# Antibody variants against a DUF1883 domain-containing protein

Target sequence: MARPNFRYTHYDLKELRAGTTLEISLSSVNNVRLMTGANFQRFTELLDFKYLGGVAKKSPIRIAVPETMHWHLIIDAEGHSGLAESSVKMLPAQPQATLTRKAS

Starting antibody Fv, numbered sequentially along each chain: VH: QVQLQQSGPRLVRPSQTLSLTCAISGDSITSSGSSWSWIRQSPSRGLEWLGRTLYLKSWLNKYAVSVESRITVNPDTSRNQFTLQLNSVTPEDTALYYCARRGGDSKMPLVFAYWGQGTLVTVSS VL: QSALTQPASVSGSPGQSITISCTGTSSDIGDSFVVHWYQQHPDKAPKVLLYEDSKRASGVSSRFSGSKSGNTASLTISGLQAEDQADYHCQSYASSGNYVFGGGTKLTVL

This is the structural model for those sequences.
Amino acid sequence: MARPNFRYTHYDLKELRAGTTLEISLSSVNNVRLMTGANFQRFTELLDFKYLGGVAKKSPIRIAVPETMHWHLIIDAEGHSGLAESSVKMLPAQPQATLTRKAS
Amino acid sequence: QVQLQQSGPRLVRPSQTLSLTCAISGDSITSSGSSWSWIRQSPSRGLEWLGRTLYLKSWLNKYAVSVESRITVNPDTSRNQFTLQLNSVTPEDTALYYCARRGGDSKMPLVFAYWGQGTLVTVSS
Amino acid sequence: QSALTQPASVSGSPGQSITISCTGTSSDIGDSFVVHWYQQHPDKAPKVLLYEDSKRASGVSSRFSGSKSGNTASLTISGLQAEDQADYHCQSYASSGNYVFGGGTKLTVL
């Protein structure tokens, strides 16, 4: 069972639109995890949690935001030698006539 | 079915160590996803979380910043219990002390569903 | 003081509805975080009433409902009954890693 090593960087990304692409730059191999606020709370208390992403072996990497809501991004060193230096860039969502979301 | 039974002294003198014990029945202190907390209640501060321990390959402790220099939470697997030690107490530590279990249920995370009966501890000369 | 702000007291008559608010900073109770509510009768430990803003714990009457908008959570009790007279506490888990509680609200049923 994987658990956070408590060495992590937390980006509070606020509300992001579905389709927004996050471009994440890392100085070394780390875990990159995009999650809801509820899952961030679970993560910090060593509970099972759900996230998008995983081990980032290259830099930069991109993660697409799947729905419009408040998102949290965690960069963590669990299973790695140390916490990477990181930065996050938001690439705009594609223009659309209506906002479309799938709940799950 | 989980029950938490508290014990410990009700009067502690200033500068001494407050020590309380919480015995667990109906579940193991090492149960996956559960954590074991001390929470206190006073008229001036309301409910105040103090700290917790949990087991994940080893015992992992987290304490509230307000007390972290004075608090220790000690698990005892053989007795299925955990203790609070709060050093260098002052009258401001007078409160009703509870132990509580935060459930590991994925549907009710970070909720204190099981509480001990409470122990009113007075810090006074 | 308490990280979350609740009114110190609220009163209502049997059959009425009342609402108890719970407000804090974005880092303590922001729009992405959930709030839990506890009912505490005199000389008793708190009991879970609502979790994750609006979900009722097992055995809790549908007269209890909850909502959250921005940094404010609300507990609403409809059809007040004498047994609802108790203290009510909100709780969140802050981004700092601390469990945070409101100061508590004493509900009096007149």
């Amino acid at each position: 069972m994987a658990r956070p090593n408590f060495r992590y960087t937390h980006y509070d990304l606020k509300e992001l639109r579905a389709g927004t692409t996050l471009e994440i730059s890392l100085s070394s191999v780390n875990n990159v995890r995009l999650m809801t606020g509820a899952n961030f709370q679970r993560f910090t208390e060593l509970l099972d949690f759900k996230y998008l992403g995983g081990v980032a072996k290259k830099s930069p990497i991109r993660i697409a935001v799947p729905e419009t809501m408040h998102w949290h991004l965690i960069i963590d060193a669990e299973g790695h030698s140390g916490l990477a230096e990181s930065s996050v860039k938001m690439l705009p969502a594609q223009p659309q006539a209506t906002l479309t979301r799938k709940a799950s | 079915q989980v029950q938490l039974q508290q014990s410990g002294p009700r009067l502690v003198r200033p500068s001494q160590t407050l020590s309380l014990t919480c015995a667990i029945s109906g579940d193991s202190i090492t149960s996956s996803g559960s954590s074991w907390s001390w929470i206190r209640q006073s008229p001036s501060r309301g409910l105040e979380w103090l700290g917790r321990t949990l087991y994940l390959k080893s015992w992992l402790n987290k304490y509230a910043v307000s007390v972290e220099s004075r608090i220790t939470v000690n698990p005892d697997t053989s007795r299925n219990q955990f203790t609070l030690q709060l050093n260098s107490v002052t009258p401001e530590d007078t409160a009703l002390y509870y132990c509580a279990r935060r459930g590991g249920d994925s549907k009710m995370p970070l909720v204190f569903a099981y509480w001990g009966q409470g122990t009113l501890v007075t810090v006074s000369s | 003081q308490s990280a979350l702000t609740q009114p110190a007291s609220v009163s209502g008559s049997p059959g009425q509805s009342i609402t108890i608010s719970c407000t804090g900073t974005s880092s303590d109770i922001g729009d992405s975080f959930v709030v839990h509510w506890y009912q505490q009768h005199p000389d008793k430990a708190p009991k879970v009433l609502l979790y994750e803003d609006s979900k009722r714990a097992s055995g809790v009457s549908s007269r209890f409902s909850g909502s959250k908008s921005g940094n404010t959570a609300s507990l609403t009790i409809s059809g007040l009954q004498a047994e609802d007279q108790a203290d009510y506490h909100c709780q969140s888990y802050a981004s700092s890693g601390n469990y945070v509680f409101g100061g508590g609200t004493k509900l009096t049923v007149l």

Every structure and binding outcome described here comes from computational prediction, not measurement.

## The light-chain loops

What happens with light D31G and S32N, in CDR-L1? Light D31 only grazes target H70, while light S32 rests against it.

Prediction: The pair is computed to be favorable and becomes the template, the best design so far, on which further variants are built. The backbone of light G31 hydrogen-bonds to target H72, and light N32 forms a backbone-to-backbone hydrogen bond with target A38. Glycine's flexibility may let the loop settle closer, though neither replacement is tested alone.

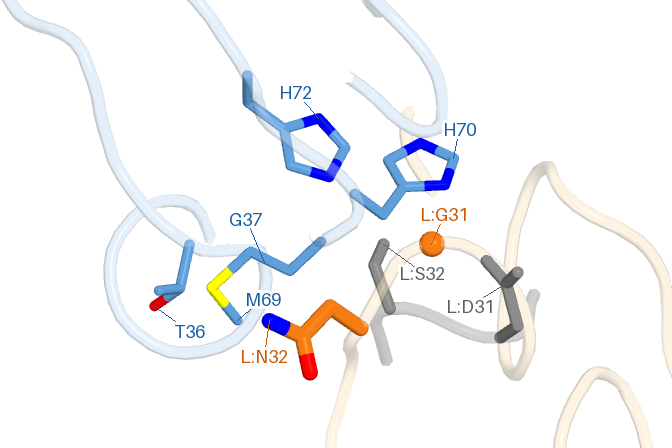
Light D31G and S32N near target G37, H70 and H72, with old side chains gray, new ones orange and target residues blue. Throughout, dashed lines are the polar contacts of just the one model drawn; a bond that most other predictions lack is treated as absent in the text.

How does heavy S35I fare with light Y93P and Y99L? Heavy S35 hydrogen-bonds to target E45. In CDR-L3, light Y93 lies against target F40 and Q41 and hydrogen-bonds to T44, while light Y99 hydrogen-bonds to target Q41 and E45.

Prediction: Predicted affinity is far lower, and the model cannot place the antibody reliably. Removing aromatic surface and hydroxyl groups together probably leaves too little to hold the target helix.

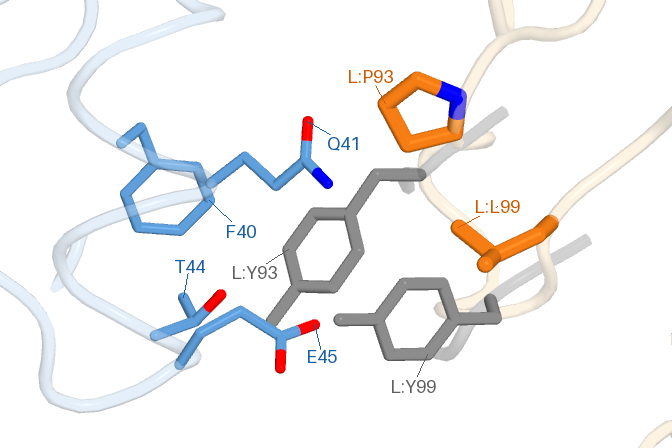
Light Y93P and Y99L beside target F40, Q41, T44 and E45.

What does light V34Y do? This CDR-L1 valine only brushes target A38 and Q41.

Prediction: It is predicted to boost binding and joins the template. Light Y34 packs against target A38, and light N32 gains a hydrogen bond to the backbone of target H70. The longer side chain likely fills space that valine cannot reach.

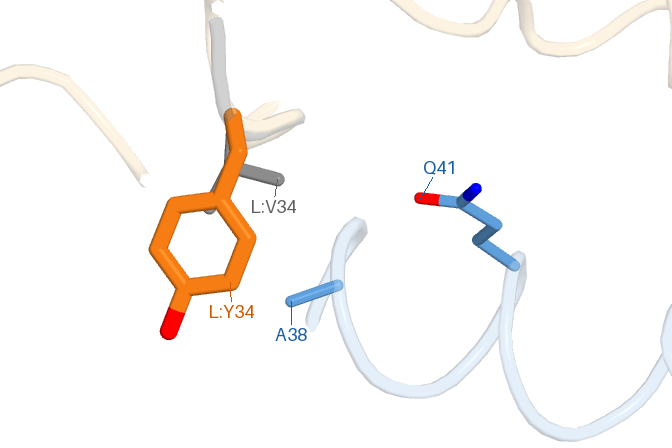
Light V34Y with target A38 and Q41.

## Around the target helix

What follows from heavy R52Y, L54I and L56I, in CDR-H2? Heavy R52 forms a salt bridge with target E45 and a hydrogen bond to the T44 backbone. Both leucines contact target L46, and heavy L54 also meets target E45.

Prediction: The combination is predicted to be neutral, so the template stays. Heavy Y52 packs against and hydrogen-bonds to target E45, perhaps offsetting the lost salt bridge. Heavy I56 still meets target L46, while heavy I54 only skims target E45.

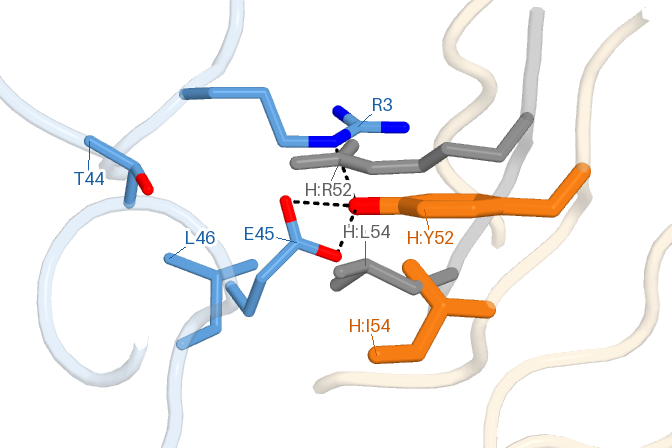
Heavy R52Y and L54I near target T44, E45 and L46.

What if heavy G33L accompanies light Y93S? The CDR-H1 glycine scarcely reaches target L47, while the tyrosine engages target F40, Q41 and T44.

Prediction: By the model, this variant is much less likely to bind, and no dependable complex emerges. Serine keeps a hydroxyl but probably lacks the reach and surface of tyrosine; the leucine may also contribute.

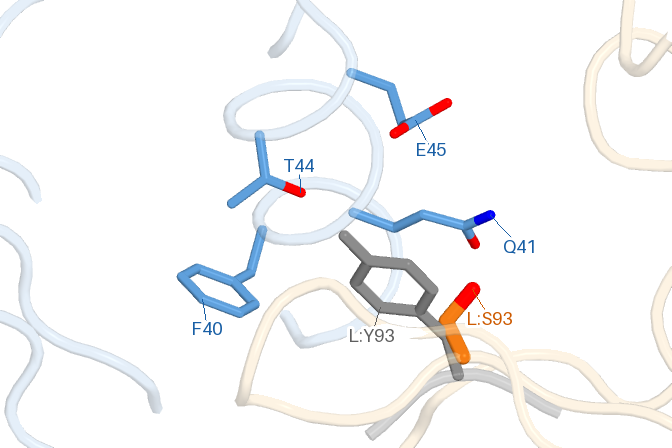
Light Y93S, laid onto the template's pose, with target F40, Q41, T44 and E45.

How do heavy K57N, light G30R and light Y93D compare with the template? Heavy K57 has no lasting target contact, the light G30 backbone hydrogen-bonds to target H70, and light Y93 sits against the target helix.

Prediction: They are predicted to be strongly deleterious, leaving the binding orientation uncertain. Aspartate removes the ring and puts a negative charge near target E45, a plausible cause that cannot be separated from the other replacements.

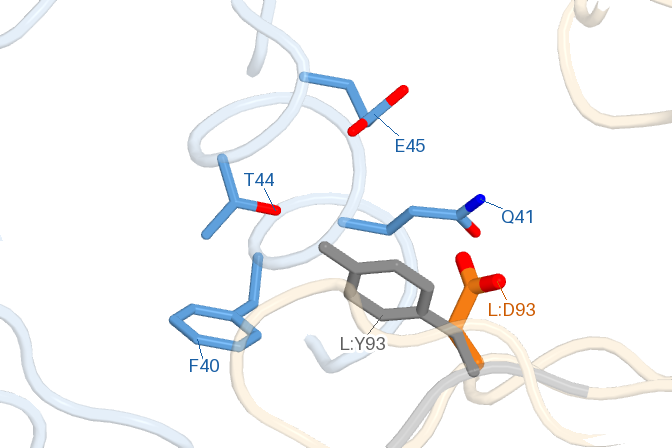
Light Y93D, superimposed on the template's pose, near target F40, Q41, T44 and E45.

## The target strands and the neighboring helix

What comes of heavy S35N with light G31Y and S95N? The original residues hydrogen-bond to target E45, H72 and D12, respectively.

Prediction: Modelled affinity falls sharply, and the antibody shifts position. Light Y31 hydrogen-bonds to target D12 and packs among F40, H70 and H72, but light N95 loses steady contact and heavy N35 hardly reaches target E45. The heavy R52 salt bridge also disappears. The bulky ring may gain its contacts by displacing the rest of the interface.

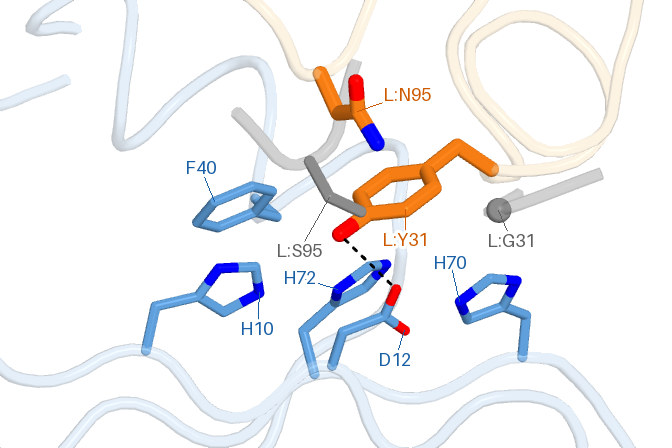
Light G31Y and S95N among target D12, F40, H70 and H72.

What about heavy S35R with light G30N and Y93M? The serine hydrogen-bonds to target E45, the glycine backbone to target H70, and the tyrosine to target T44.

Prediction: This set is computed to be highly unfavorable, with no trustworthy placement on the target. Flexible methionine may be a poor substitute for a flat ring, and arginine may be too large for the serine's space.

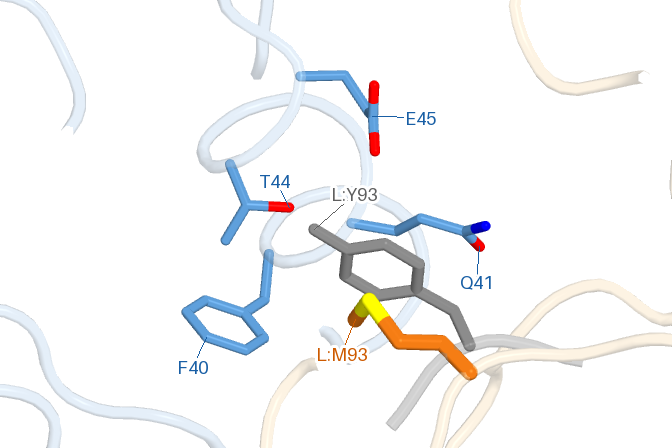
Light Y93M with target F40, Q41, T44 and E45.

How does CDR-L1 respond to light S26Q and N32Y? Light S26 hydrogen-bonds to target K14, and light N32 to the backbones of target A38 and H70.

Prediction: The pair is predicted to diminish binding greatly. Light Q26 only grazes target D12, K14 and H70, while light Y32 lies against target M69 and H70. The hydrogen bonds are gone, possibly because larger side chains hold the loop away.

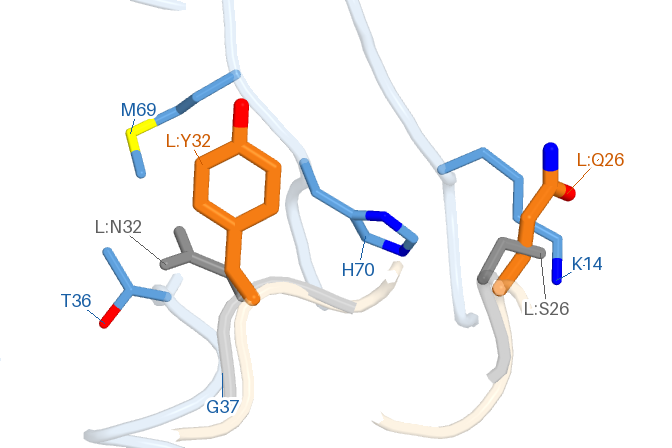
Light S26Q and N32Y near target K14, M69 and H70.

What if light S26Q comes instead with heavy S35I and K57L? The light serine hydrogen-bonds to target K14 and the heavy serine to target E45; the lysine has no steady partner.

Prediction: Predicted affinity is much lower. Heavy I35 touches target E45 without a hydrogen bond, heavy L57 brushes target M1, and light Q26 skims target K14 and H70. Heavy R52 loses its salt bridge and heavy L54 its packing, suggesting that a branched, nonpolar group beside the glutamate unsettles neighboring contacts.

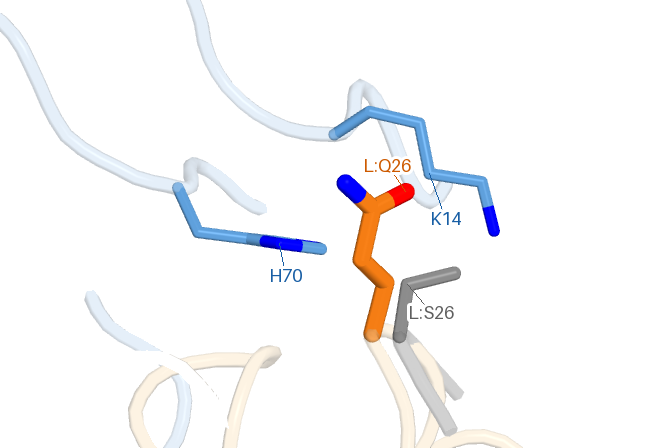
Light S26Q beside target K14 and H70.

What does light S26R do alone, replacing the serine that hydrogen-bonds to target K14?

Prediction: The replacement is predicted to be deleterious. The light R26 backbone hydrogen-bonds to target H70, but light N32 loses its own bond to that residue. A long, positive side chain may sit poorly beside the target lysine.

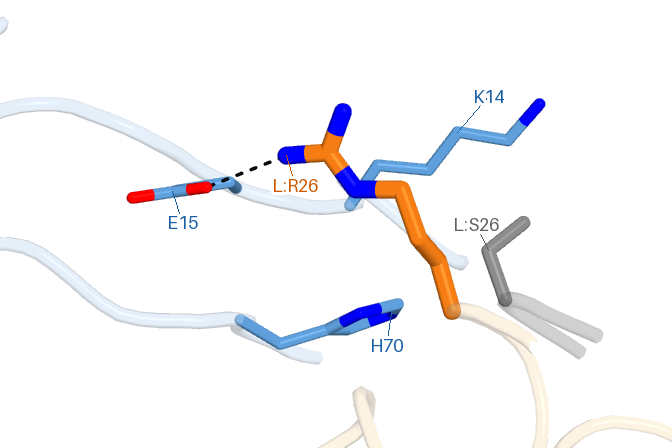
Light S26R with target K14, E15 and H70.

And light S95Y, at the CDR-L3 serine that hydrogen-bonds to target D12?

Prediction: Binding is far less likely, by the model. Light Y95 leans on target H10 instead, and heavy L54 loses its packing against target E45. A short hydroxyl side chain seems to suit the aspartate in a way that a long one cannot.

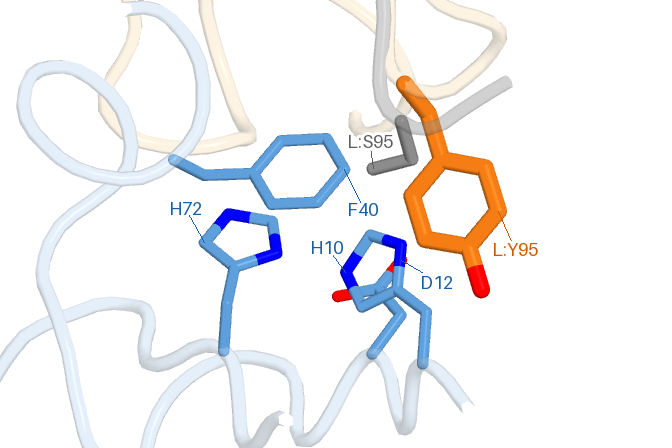
Light S95Y among target H10, D12, F40 and H72.

## The helix end and adjoining loop

What is the effect of light Y99W? The tyrosine packs against target E45 and hydrogen-bonds to it and to target Q41.

Prediction: Computed affinity is essentially unchanged, and the template keeps tyrosine. Light W99 preserves the packing without those hydrogen bonds, suggesting that aromatic surface matters more here than the hydroxyl.

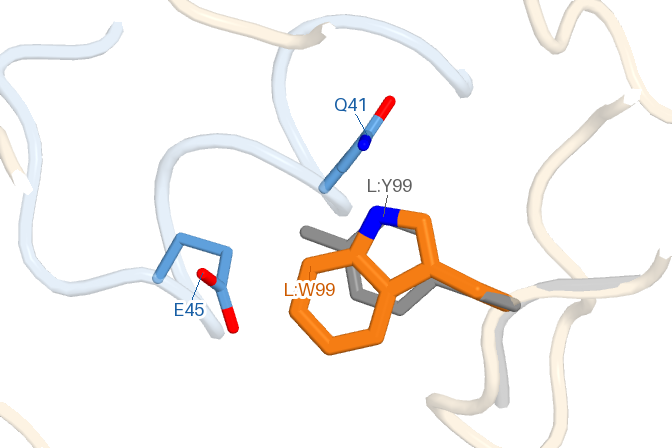
Light Y99W beside target Q41 and E45.

How does heavy G33F fare, where glycine makes only glancing contact with target L47?

Prediction: It is computed to be unfavorable, although heavy F33 now packs against target L47. The contacts do not explain the loss.

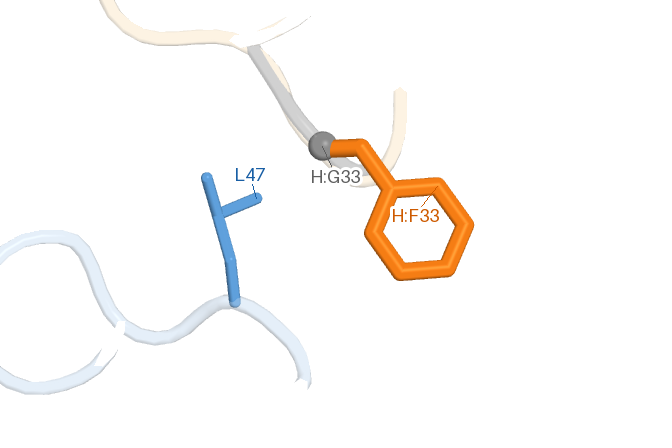
Heavy G33F next to target L47.

What happens with heavy L54I and L110I? The first leucine rests on target E45 and L46, and the second, in CDR-H3, on target Q41.

Prediction: These replacements are predicted to be neutral and are not carried forward. Both isoleucines keep the same partners, as their similar size and chemistry would suggest. Heavy R102 gains a hydrogen bond to the target E45 backbone, while light Y99 loses its bond to target Q41.

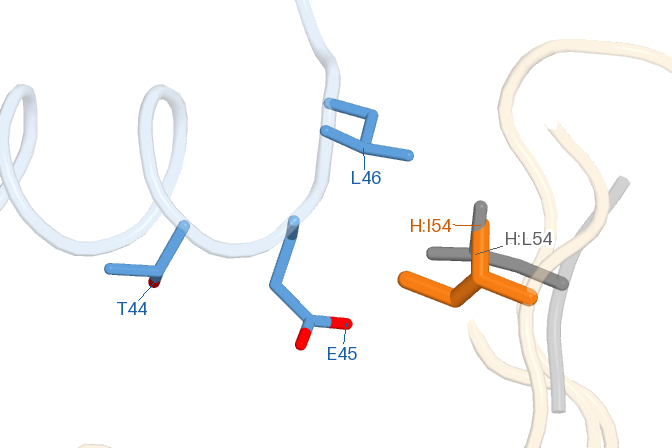
Heavy L54I near target T44, E45 and L46.

What do light Y93F and Y99A do together? Both tyrosines pack against the target helix, the first hydrogen-bonding to target T44 and the second to target Q41 and E45.

Prediction: Predicted affinity is lower. Light F93 still lies against target F40 and Q41 but cannot bond to T44, and light A99 makes no lasting contact. Either loss could be responsible. Unlike the nonaromatic variants at light position 93, this one retains a defined complex, hinting that the ring matters.

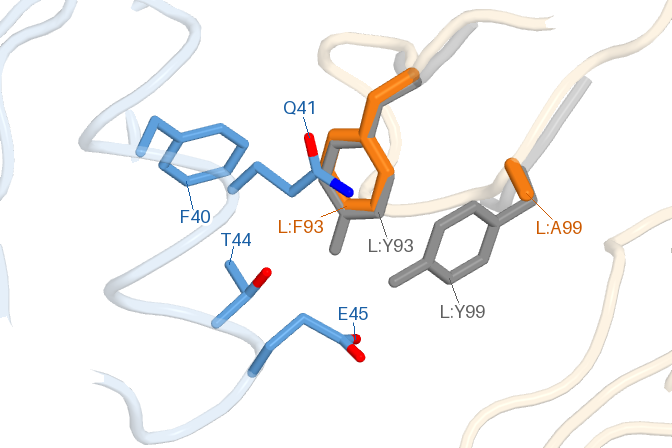
Light Y93F and Y99A with target F40, Q41, T44 and E45.

## The flanks of the site

What results from heavy S58W with light N32W? The CDR-H2 serine has no steady target contact, while the asparagine hydrogen-bonds to the backbones of target A38 and H70.

Prediction: The tryptophans are predicted to diminish binding severely. Heavy W58 meets target R3 and P4, and light W32 trades its hydrogen bonds for packing against target M69 and H70. As with tyrosine, light position 32 appears ill suited to a large ring, though neither is tested alone.

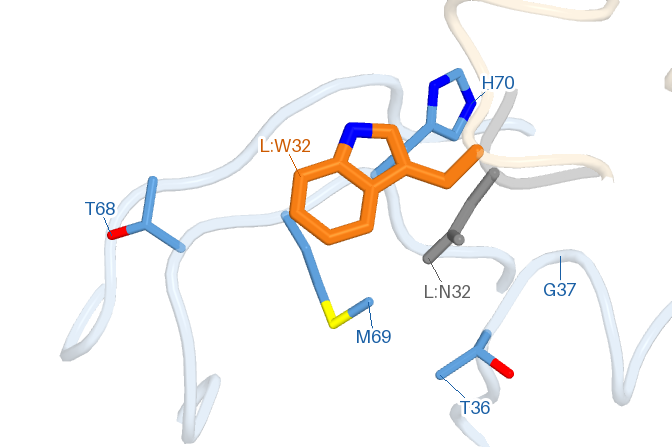
Light N32W near target G37, M69 and H70.

How do heavy L60F, heavy L110P and light N32S fare? Heavy L60 contacts target P4, heavy L110 contacts target Q41, and light N32 hydrogen-bonds to target A38 and H70.

Prediction: The combination is predicted to be beneficial and becomes the template. Heavy F60 spans target P4 and L46, heavy P110 grazes target Q41 and R42, and light S32 rests on target H70. Hydrogen bonds appear from heavy K62 to the target T44 backbone and from the heavy G104 backbone to target R42, while light S26 loses its bond to target K14. Phenylalanine may cover the nonpolar patch more fully and proline may reshape CDR-H3, but their contributions are not separated.

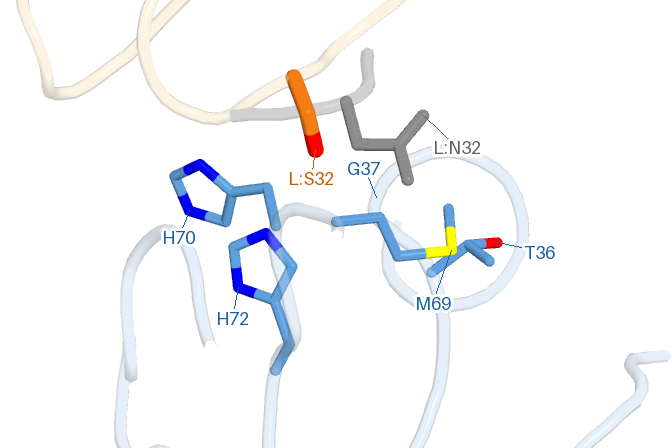
Light N32S with target G37, M69, H70 and H72.

## The whole interface

The best design overall carries heavy L60F and L110P with light D31G and V34Y, and its predicted affinity is far higher than that of the starting antibody.

Its sequence: VH: QVQLQQSGPRLVRPSQTLSLTCAISGDSITSSGSSWSWIRQSPSRGLEWLGRTLYLKSWFNKYAVSVESRITVNPDTSRNQFTLQLNSVTPEDTALYYCARRGGDSKMPPVFAYWGQGTLVTVSS VL: QSALTQPASVSGSPGQSITISCTGTSSDIGGSFYVHWYQQHPDKAPKVLLYEDSKRASGVSSRFSGSKSGNTASLTISGLQAEDQADYHCQSYASSGNYVFGGGTKLTVL

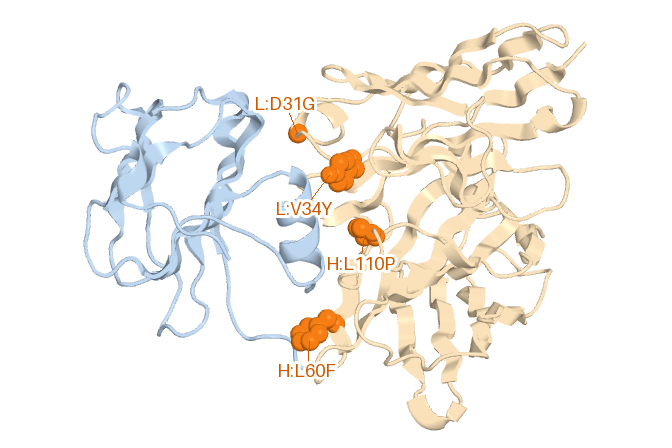
The final complex, with the target pale blue, the antibody pale orange and side chains that differ from the start as orange spheres.

The predictions favor aromatic side chains along the target helix: light Y93 against target F40, Q41 and T44, light Y34 against target A38, and tyrosine or tryptophan at light position 99. Target E45 is met by the positive charges of heavy R52, K62 and R102, although a variant with heavy Y52 is tolerated. Nonpolar heavy L54, L56 and F60 cover target L46 and P4.

Near the target strands, the predictions favor small residues: glycine at light position 31, serine or asparagine at light 32, and serine at light 26 and 95. They argue against bulk at these sites or at heavy 33, and against removing the ring at light 93. Every variant replacing heavy S35 also has much lower predicted affinity, though always alongside other replacements. On this target, a large side chain can gain contacts and still lower predicted affinity.